Notebook: nanobody designs against a phage tail protein

The target was a bacterial phage tail protein, possibly one domain of it.

Target sequence: MSVINRATAHYAAQERLIISVPEWGDESGPLMVHVFPMTMAEVNLMQKIASKKASNIEQAANIIVVKAKDESGKRIFSINDRDKLMQEADYRVVSRIAEKIEEHFFGDLDTHKGNSDATPSDATS

Starting nanobody: EVQLVESGGGLVQAGDSLRLSCTASGRIDFSYIVAWFRQAPGKEREFVSVISLLLGSTDYADSVRGRFSISADSAKNTVYLQMNSLKPEDTAVYYCAVIRRFLLKGASREGKYDHWGQGTQVTVSS

Modelled complex:
């Protein structure tokens, strides 16, 4: 097995996040959003579609259209769906999905790590 | 381990421009947001600007919007704050701060950030 095949197998074996979205479900049940580890192609795509003046909801929509996948790893939304997510979807659902994605990658943002001690350069390792 | 160093501060006259730099000793990549805060003598530290390195999105405090511009140069592991049309009320120690996040929601709260630089002084005389 070539090194490239070992690299892609390592990626495929990593845990995915699964988000249940009942609000966007159908007769088969809730929509199940699969979130895989970040690829550099996804970083490039997010940066390509980015806007410096993006609102919080646009930022959430950008993460969703790139990272929300079906079980097979295919994107659920096209990039063109951003405007509809921003204009025609409930912001609470859009925000919830984007925040769950972020929390999966980085943990709970509200966890405080000691910056109140006036040692701003103190790094955690 | 991330350590941050601000530079580019100094003494300038009202109406002048300065560019501050925040350079990280460790690699900061797309997974960080990077913010600038400032603290004038006798005042609480206040939010100035933030950038998402993944999304390229930026935000600014109302007091600096239109005058300040934040940008990133990933090749140099550096984030810049371009400060134009400086006013005496911009006099402060400017700090950069980082945390692993994508989204800018809540990014104006100083308590969200894990790593801070030691600051660089900006003094704007009238």
């Amino acid at each position: 097995m070539s090194v490239i095949n070992r690299a892609t197998a390592h990626y495929a074996a990593q845990e995915r996040l699964i988000i249940s979205v009942p609000e966007w479900g159908d007769e088969s049940g809730p929509l199940m959003v699969h979130v895989f580890p970040m690829t550099m192609a996804e970083v490039n795509l997010m940066q390509k579609i980015a806007s410096k003046k993006a609102s919080n909801i646009e930022q959430a929509a950008n993460i969703i259209v790139v990272k929300a996948k079906d079980e097979s790893g295919k994107r659920i939304f096209s990039i063109n769906d951003r405007d509809k997510l921003m204009q025609e979807a409930d912001y609470r659902v859009v925000s919830r999905i984007a925040e769950k994605i972020e929390e999966h990658f980085f943990g709970d943002l509200d966890t405080h790590k000691g910056n109140s001690d006036a040692t701003p350069s103190d790094a955690t390792s | 381990e991330v350590q941050l160093v601000e530079s580019g501060g100094g003494l300038v006259q009202a109406g002048d421009s300065l560019r501050l730099s925040c350079t990280a000793s460790g690699r900061i990549d797309f997974s960080y947001i990077v913010a600038w805060f400032r603290q004038a003598p006798g005042k609480e530290r206040e939010f100035v600007s933030v950038i998402s390195l993944l999304l390229g999105s930026t935000d600014y405090a109302d007091s600096v919007r239109g005058r300040f511009s934040i940008s990133a140069d990933s090749a140099k592991n550096t984030v810049y704050l371009q400060m134009n049309s400086l006013k005496p009320e911009d006099t402060a120690v400017y700090y950069c701060a980082v945390i692993r996040r994508f989204l800018l929601k809540g990014a104006s709260r100083e308590g969200k950030y894990d790593h801070w630089g030691q600051g660089t002084q900006v003094t704007v005389s009238s």

All structures and effects on binding below are computed, not measured: each effect was judged from how a structure prediction model rated the interface. Residues are numbered sequentially along each chain.

1. The first design carried two substitutions in the starting nanobody, Leu54Ile in the second binding loop (CDR2) and Lys105Ala in the third (CDR3). It gave a large predicted loss, so the starting nanobody remained the working design. Leu54 had packed against the target's Val43 and Met46; Ile54 kept both and added Met38. Lys105 had formed a salt bridge with the target's Glu99, and Ala105 made only marginal contact with Asn56. The lost charge pairing probably contributed, since alanine cannot replace it, but the pose also shifted and the two substitutions were not separated.

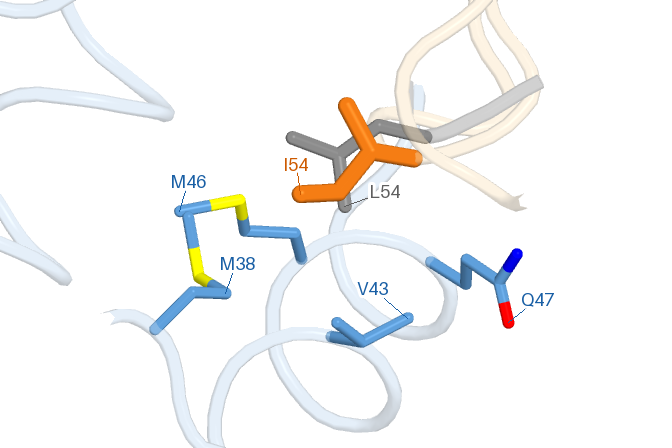
Close-up of Leu54Ile, with the old side chain in gray, the new one in orange and the target's Met38, Val43, Met46 and Gln47 in blue. Dashes in these pictures mark polar contacts in a single prediction; the discussion ignores those that don't recur across predictions.

2. Arg100Asp, in CDR3, was tried alone on the starting nanobody. The result was a predicted loss, and the substitution was dropped. Arg100 had lain against the target's Phe106, whereas Asp100 had no lasting contact with the target, and the nanobody settled in a different pose. A likely reason is that the shorter, acidic side chain could not replace arginine's packing on the aromatic ring.

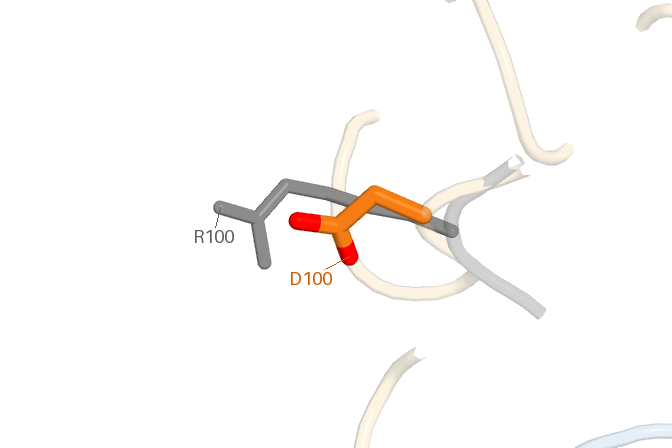
Close-up of Arg100Asp, with the old binder laid onto the new pose; no target residue is close enough to be drawn.

3. The next design paired Tyr113Thr with Asp114Ser, both near the end of CDR3. Predicted binding fell by a large margin, and the working design stayed as it was. Neither original residue had a steady contact with the target, and neither replacement gained one. The pose nevertheless changed. The listed contacts do not explain the loss, and the two substitutions cannot be told apart.

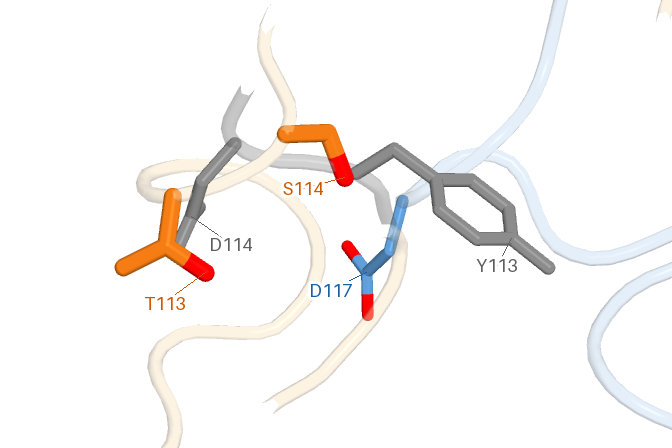
Close-up of Asp114Ser and Tyr113Thr, with the old binder laid onto the new pose and the target's Asp117 drawn.

4. Phe102Tyr and Gly111Phe, both in CDR3, were tested together. This was a predicted loss, and neither was kept. Phe102 had packed among the target's Met38, Ile63, Phe105 and Phe106, while its backbone hydrogen-bonded to Glu102. In the new, different pose, Tyr102 kept only Met38. Phe111 packed on the target's His112, which glycine had scarcely reached. Tyrosine's added polar hydroxyl may have suited the greasy pocket poorly, though Gly111Phe could also have moved the binder.

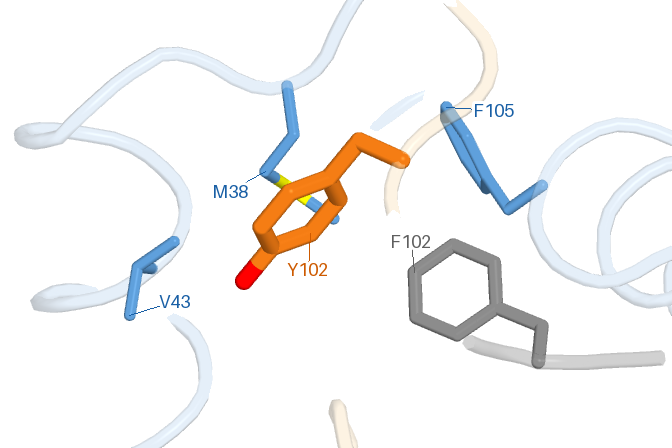
Close-up of Phe102Tyr, with the old binder laid onto the new pose and the target's Met38, Val43 and Phe105 drawn.

5. Two more CDR3 substitutions followed, Arg101Lys and Leu104Phe. Together they brought a predicted loss, leaving the starting nanobody in place. Arg101 had packed on the target's Glu102 and Leu109; Lys101 still packed on Leu109 and formed a salt bridge with Glu102. Position 104 kept both its packing on Gln59 and its backbone hydrogen bond to that residue. With so much preserved, the contacts give no clear reason for the result.

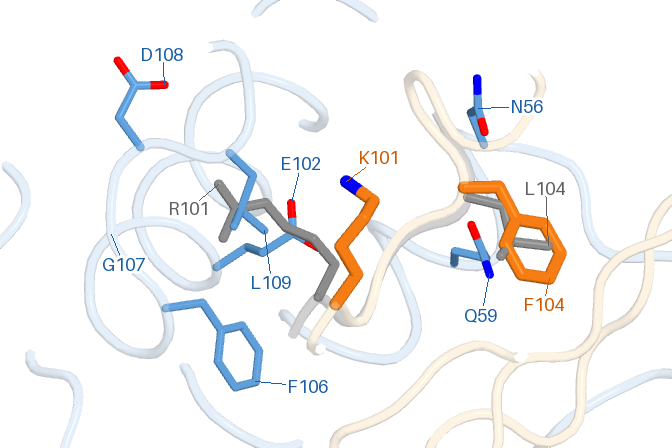
Close-up of Arg101Lys and Leu104Phe beside the target's Asn56, Gln59, Glu102, Phe106, Gly107, Asp108 and Leu109.

6. Ser31Thr, in the first binding loop (CDR1), was combined with Ser108Gly in CDR3. The pair produced a predicted gain and became the new working design. Both Ser31 and Thr31 packed on the target's Phe106, while position 108 had no steady contact before or after. Threonine's extra methyl group may have improved the packing against the phenylalanine ring. The pose shifted, however, and the share owed to Ser108Gly is unknown.

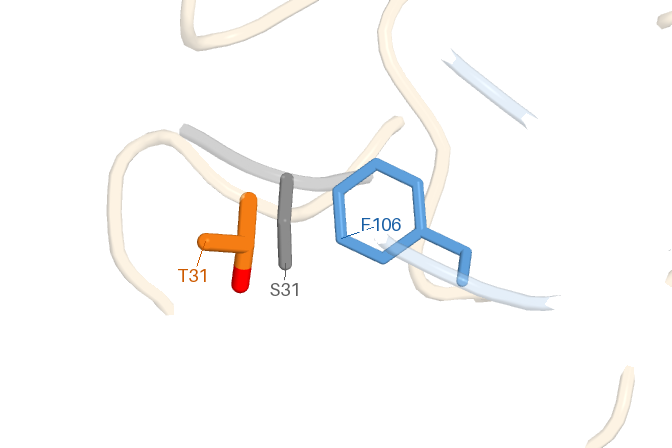
Close-up of Ser31Thr beside the target's Phe106.

7. On that working design, Gly108Phe and Gly111Asp were introduced together in CDR3. Predicted binding dropped sharply, and both were discarded. Phe108 found no steady contact, and Asp111 lost the marginal touches that Gly111 had made with the target's His112 and Lys113. Elsewhere, the binder's Ser57 lost a side-chain hydrogen bond to the backbone of the target's Ser51 as the pose shifted. The new side chains brought no contacts to offset that loss, but which of them was responsible remains open.

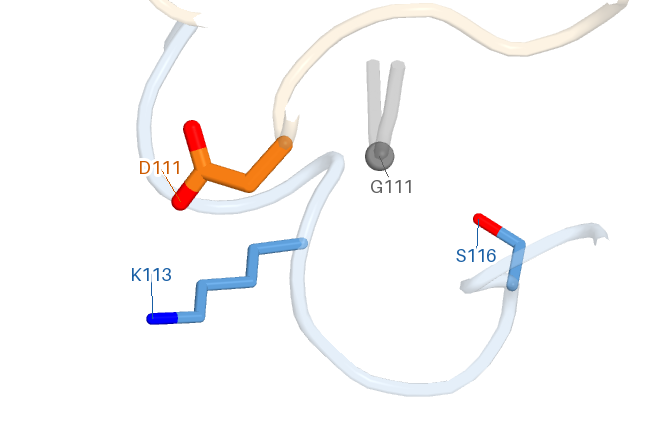
Close-up of Gly111Asp beside the target's Lys113 and Ser116.

8. Gly56Leu, in CDR2, was made alone. It gave a predicted gain and was carried forward. Gly56 had only brushed the target's Ala50, Ser51 and Lys52, whereas Leu56 packed on Gln47, with a shift in the pose. The simplest inference is that a larger nonpolar side chain covered target surface that glycine, having no side chain, had left exposed.

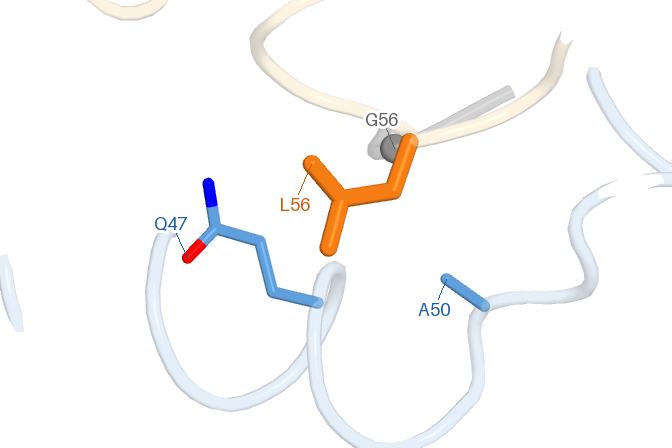
Close-up of Gly56Leu beside the target's Gln47 and Ala50.

9. Thr58Asp in CDR2 and Lys112Trp in CDR3 came next, as a pair. Predicted binding was essentially unchanged, so the working design was retained. Thr58 had joined the target's Lys52 through a backbone-to-backbone hydrogen bond and a side-chain bond to the Lys52 backbone. Asp58 kept the first and exchanged the second for packing and a salt bridge with Lys52. Trp112 packed on Leu109, where Lys112 had held no steady contact. Opposite charges suit position 58, yet these additions yielded no net benefit.

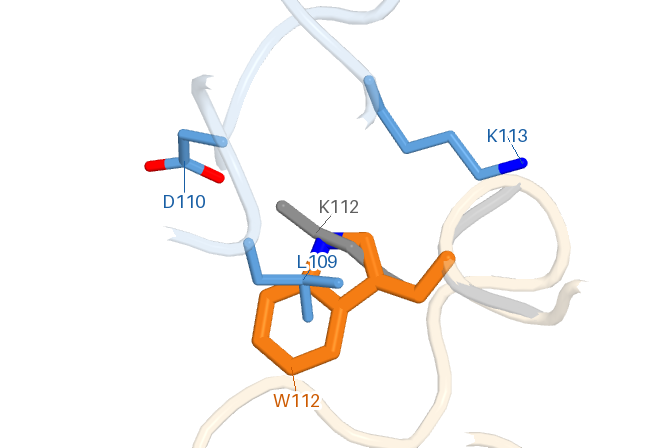
Close-up of Lys112Trp, with the old binder laid onto the new pose and the target's Leu109, Asp110 and Lys113 drawn.

10. Ser57Lys, a single substitution in CDR2, was tested on the same working design. It caused a large predicted loss and was not kept. Ser57 had packed on the target's Gln59. Lys57 did so too, and added packing on Ala54 and a hydrogen bond to that residue's backbone. In the shifted pose, however, neighboring Thr58 lost both hydrogen bonds to Lys52, and Leu55 lost its packing on Ile63. The long, charged side chain probably gained its own contacts at its neighbors' expense.

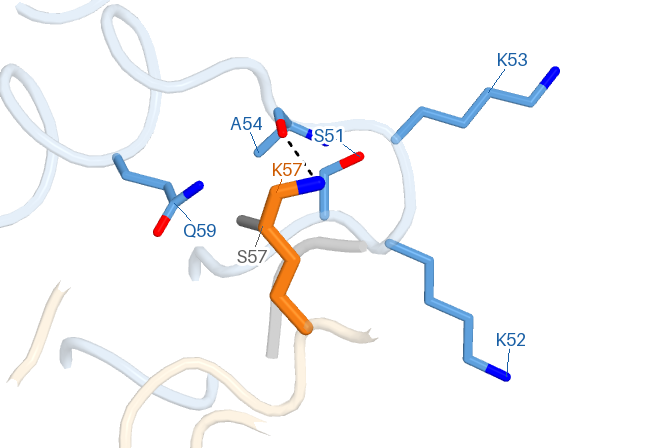
Close-up of Ser57Lys beside the target's Ser51, Lys52, Lys53, Ala54 and Gln59.

11. Thr31Ile in CDR1 and Thr58Ser in CDR2 were then combined. The outcome was a large predicted loss, and the working design did not change. Ile31 still packed on the target's Phe106, and Ser58 preserved both hydrogen bonds to Lys52. The losses lay elsewhere: Phe102 came away from Met38, and Leu103 from Ile63. The local contacts therefore do not show which substitution did the harm.

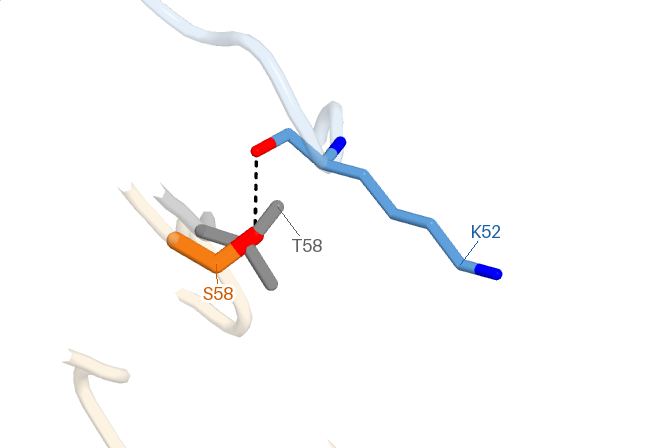
Close-up of Thr58Ser beside the target's Lys52.

12. Phe102Met and Leu104Asn changed two CDR3 positions at once. Predicted binding fell heavily, and both were rejected. Before the change, Phe102 had packed on the target's Met38, Ile63, Glu102, Phe105 and Phe106, and Leu104 on Gln59; each also made a backbone hydrogen bond, to Glu102 and Gln59 respectively. The new design had no reliably predicted placement on the target, so its contacts cannot be compared. Losing the aromatic ring and a nonpolar leucine together may have weakened the core of the interface.

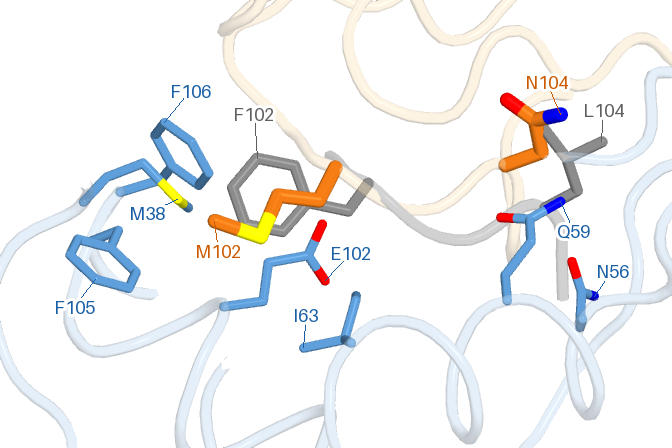
Close-up of Phe102Met and Leu104Asn beside the target's Met38, Asn56, Gln59, Ile63, Glu102, Phe105 and Phe106.

13. Phe102Leu tested that CDR3 position by itself. This too was a large predicted loss, and Phe102 stayed. Once more the model gave no dependable pose, leaving no new contacts to read. Leucine is nonpolar like phenylalanine but smaller and without a ring, which suggests that greasiness alone was not enough among Met38, Ile63, Phe105 and Phe106 of the target.

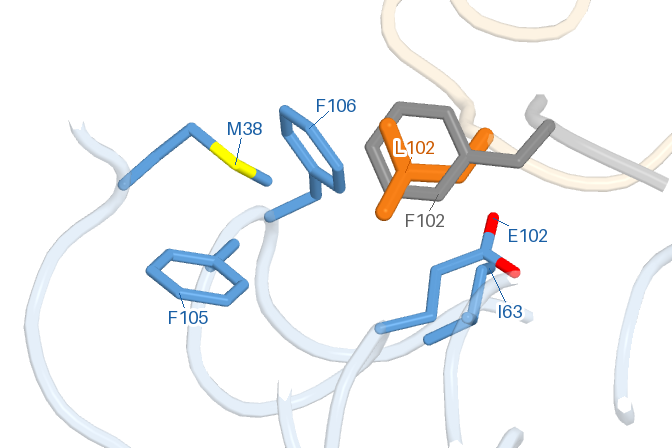
Close-up of Phe102Leu beside the target's Met38, Ile63, Glu102, Phe105 and Phe106.

14. Leu53Phe, in CDR2, was another single substitution. It resulted in a predicted loss, and Leu53 was retained. The backbone at position 53 hydrogen-bonded to the target's Gln47 both before and after, and the new ring gained no recorded packing. The pose shifted, but the contacts do not say why the design fared worse.

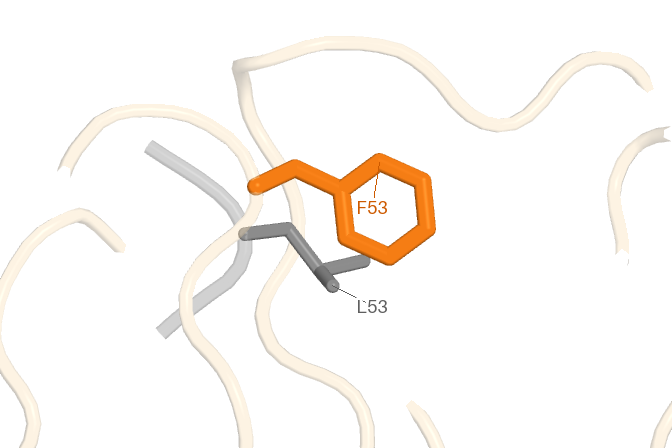
Close-up of Leu53Phe; no target residue is close enough to be drawn.

15. Phe30Trp in CDR1 was paired with Ser57Ala in CDR2. The design showed a predicted gain and replaced the working design. Trp30 packed on the target's Met38 and Val43, as Phe30 had, and Ala57 still packed on Gln59. Phe102 gained packing on Ile101 but gave up Met38 as the pose shifted. Tryptophan's broader aromatic surface may have helped against those nonpolar residues, but the effects of the two substitutions were not separated.

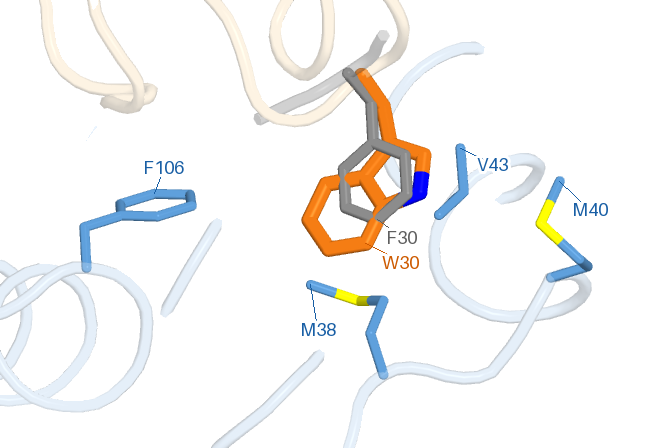
Close-up of Phe30Trp beside the target's Met38, Met40, Val43 and Phe106.

This last design was the best overall, a large predicted gain over the starting nanobody. It combined Phe30Trp, Ser31Thr, Gly56Leu, Ser57Ala and Ser108Gly.

Final nanobody: EVQLVESGGGLVQAGDSLRLSCTASGRIDWTYIVAWFRQAPGKEREFVSVISLLLLATDYADSVRGRFSISADSAKNTVYLQMNSLKPEDTAVYYCAVIRRFLLKGAGREGKYDHWGQGTQVTVSS

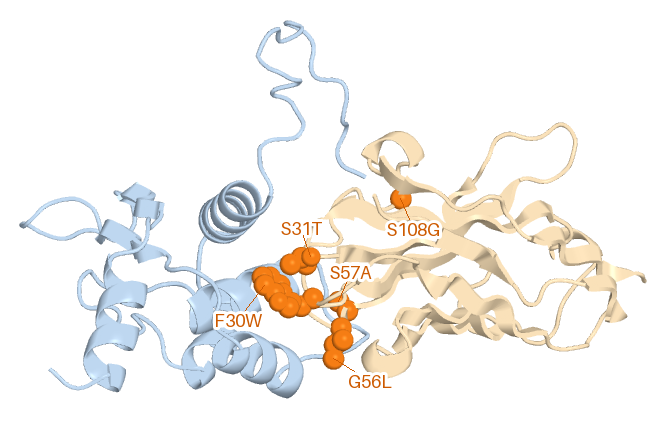
The whole final complex, with the target in pale blue, the binder in pale orange and the side chains that differ from the start as orange spheres.

What this target wants, as far as the predictions show, is a nonpolar center framed by polar and charged contacts. Phe102 is the clearest anchor: it sits among Ile63, Ile101, Phe105 and Phe106, and tyrosine, methionine and leucine all accompanied losses, with only leucine tested alone. The predictions favor keeping phenylalanine there. Leu103 and Leu104 extend this nonpolar contact toward Ile63 and Gln59.

In CDR1, they favor a broad aromatic residue at 30, facing Met38 and Val43, and threonine at 31, against Phe106, though both were tested only in pairs. In CDR2, leucine at 56 has the firmest support, having helped alone. Position 57 suits a small side chain better than lysine, while Thr58 holds Lys52 through hydrogen bonds. Leu53 is best left alone.

At the charged edge, Arg100 is favored over aspartate, and Lys105 is worth keeping opposite Glu99, although its removal was never isolated. Bulk or charge at 108 and 111 is best avoided, with the caution that those substitutions always came in combination.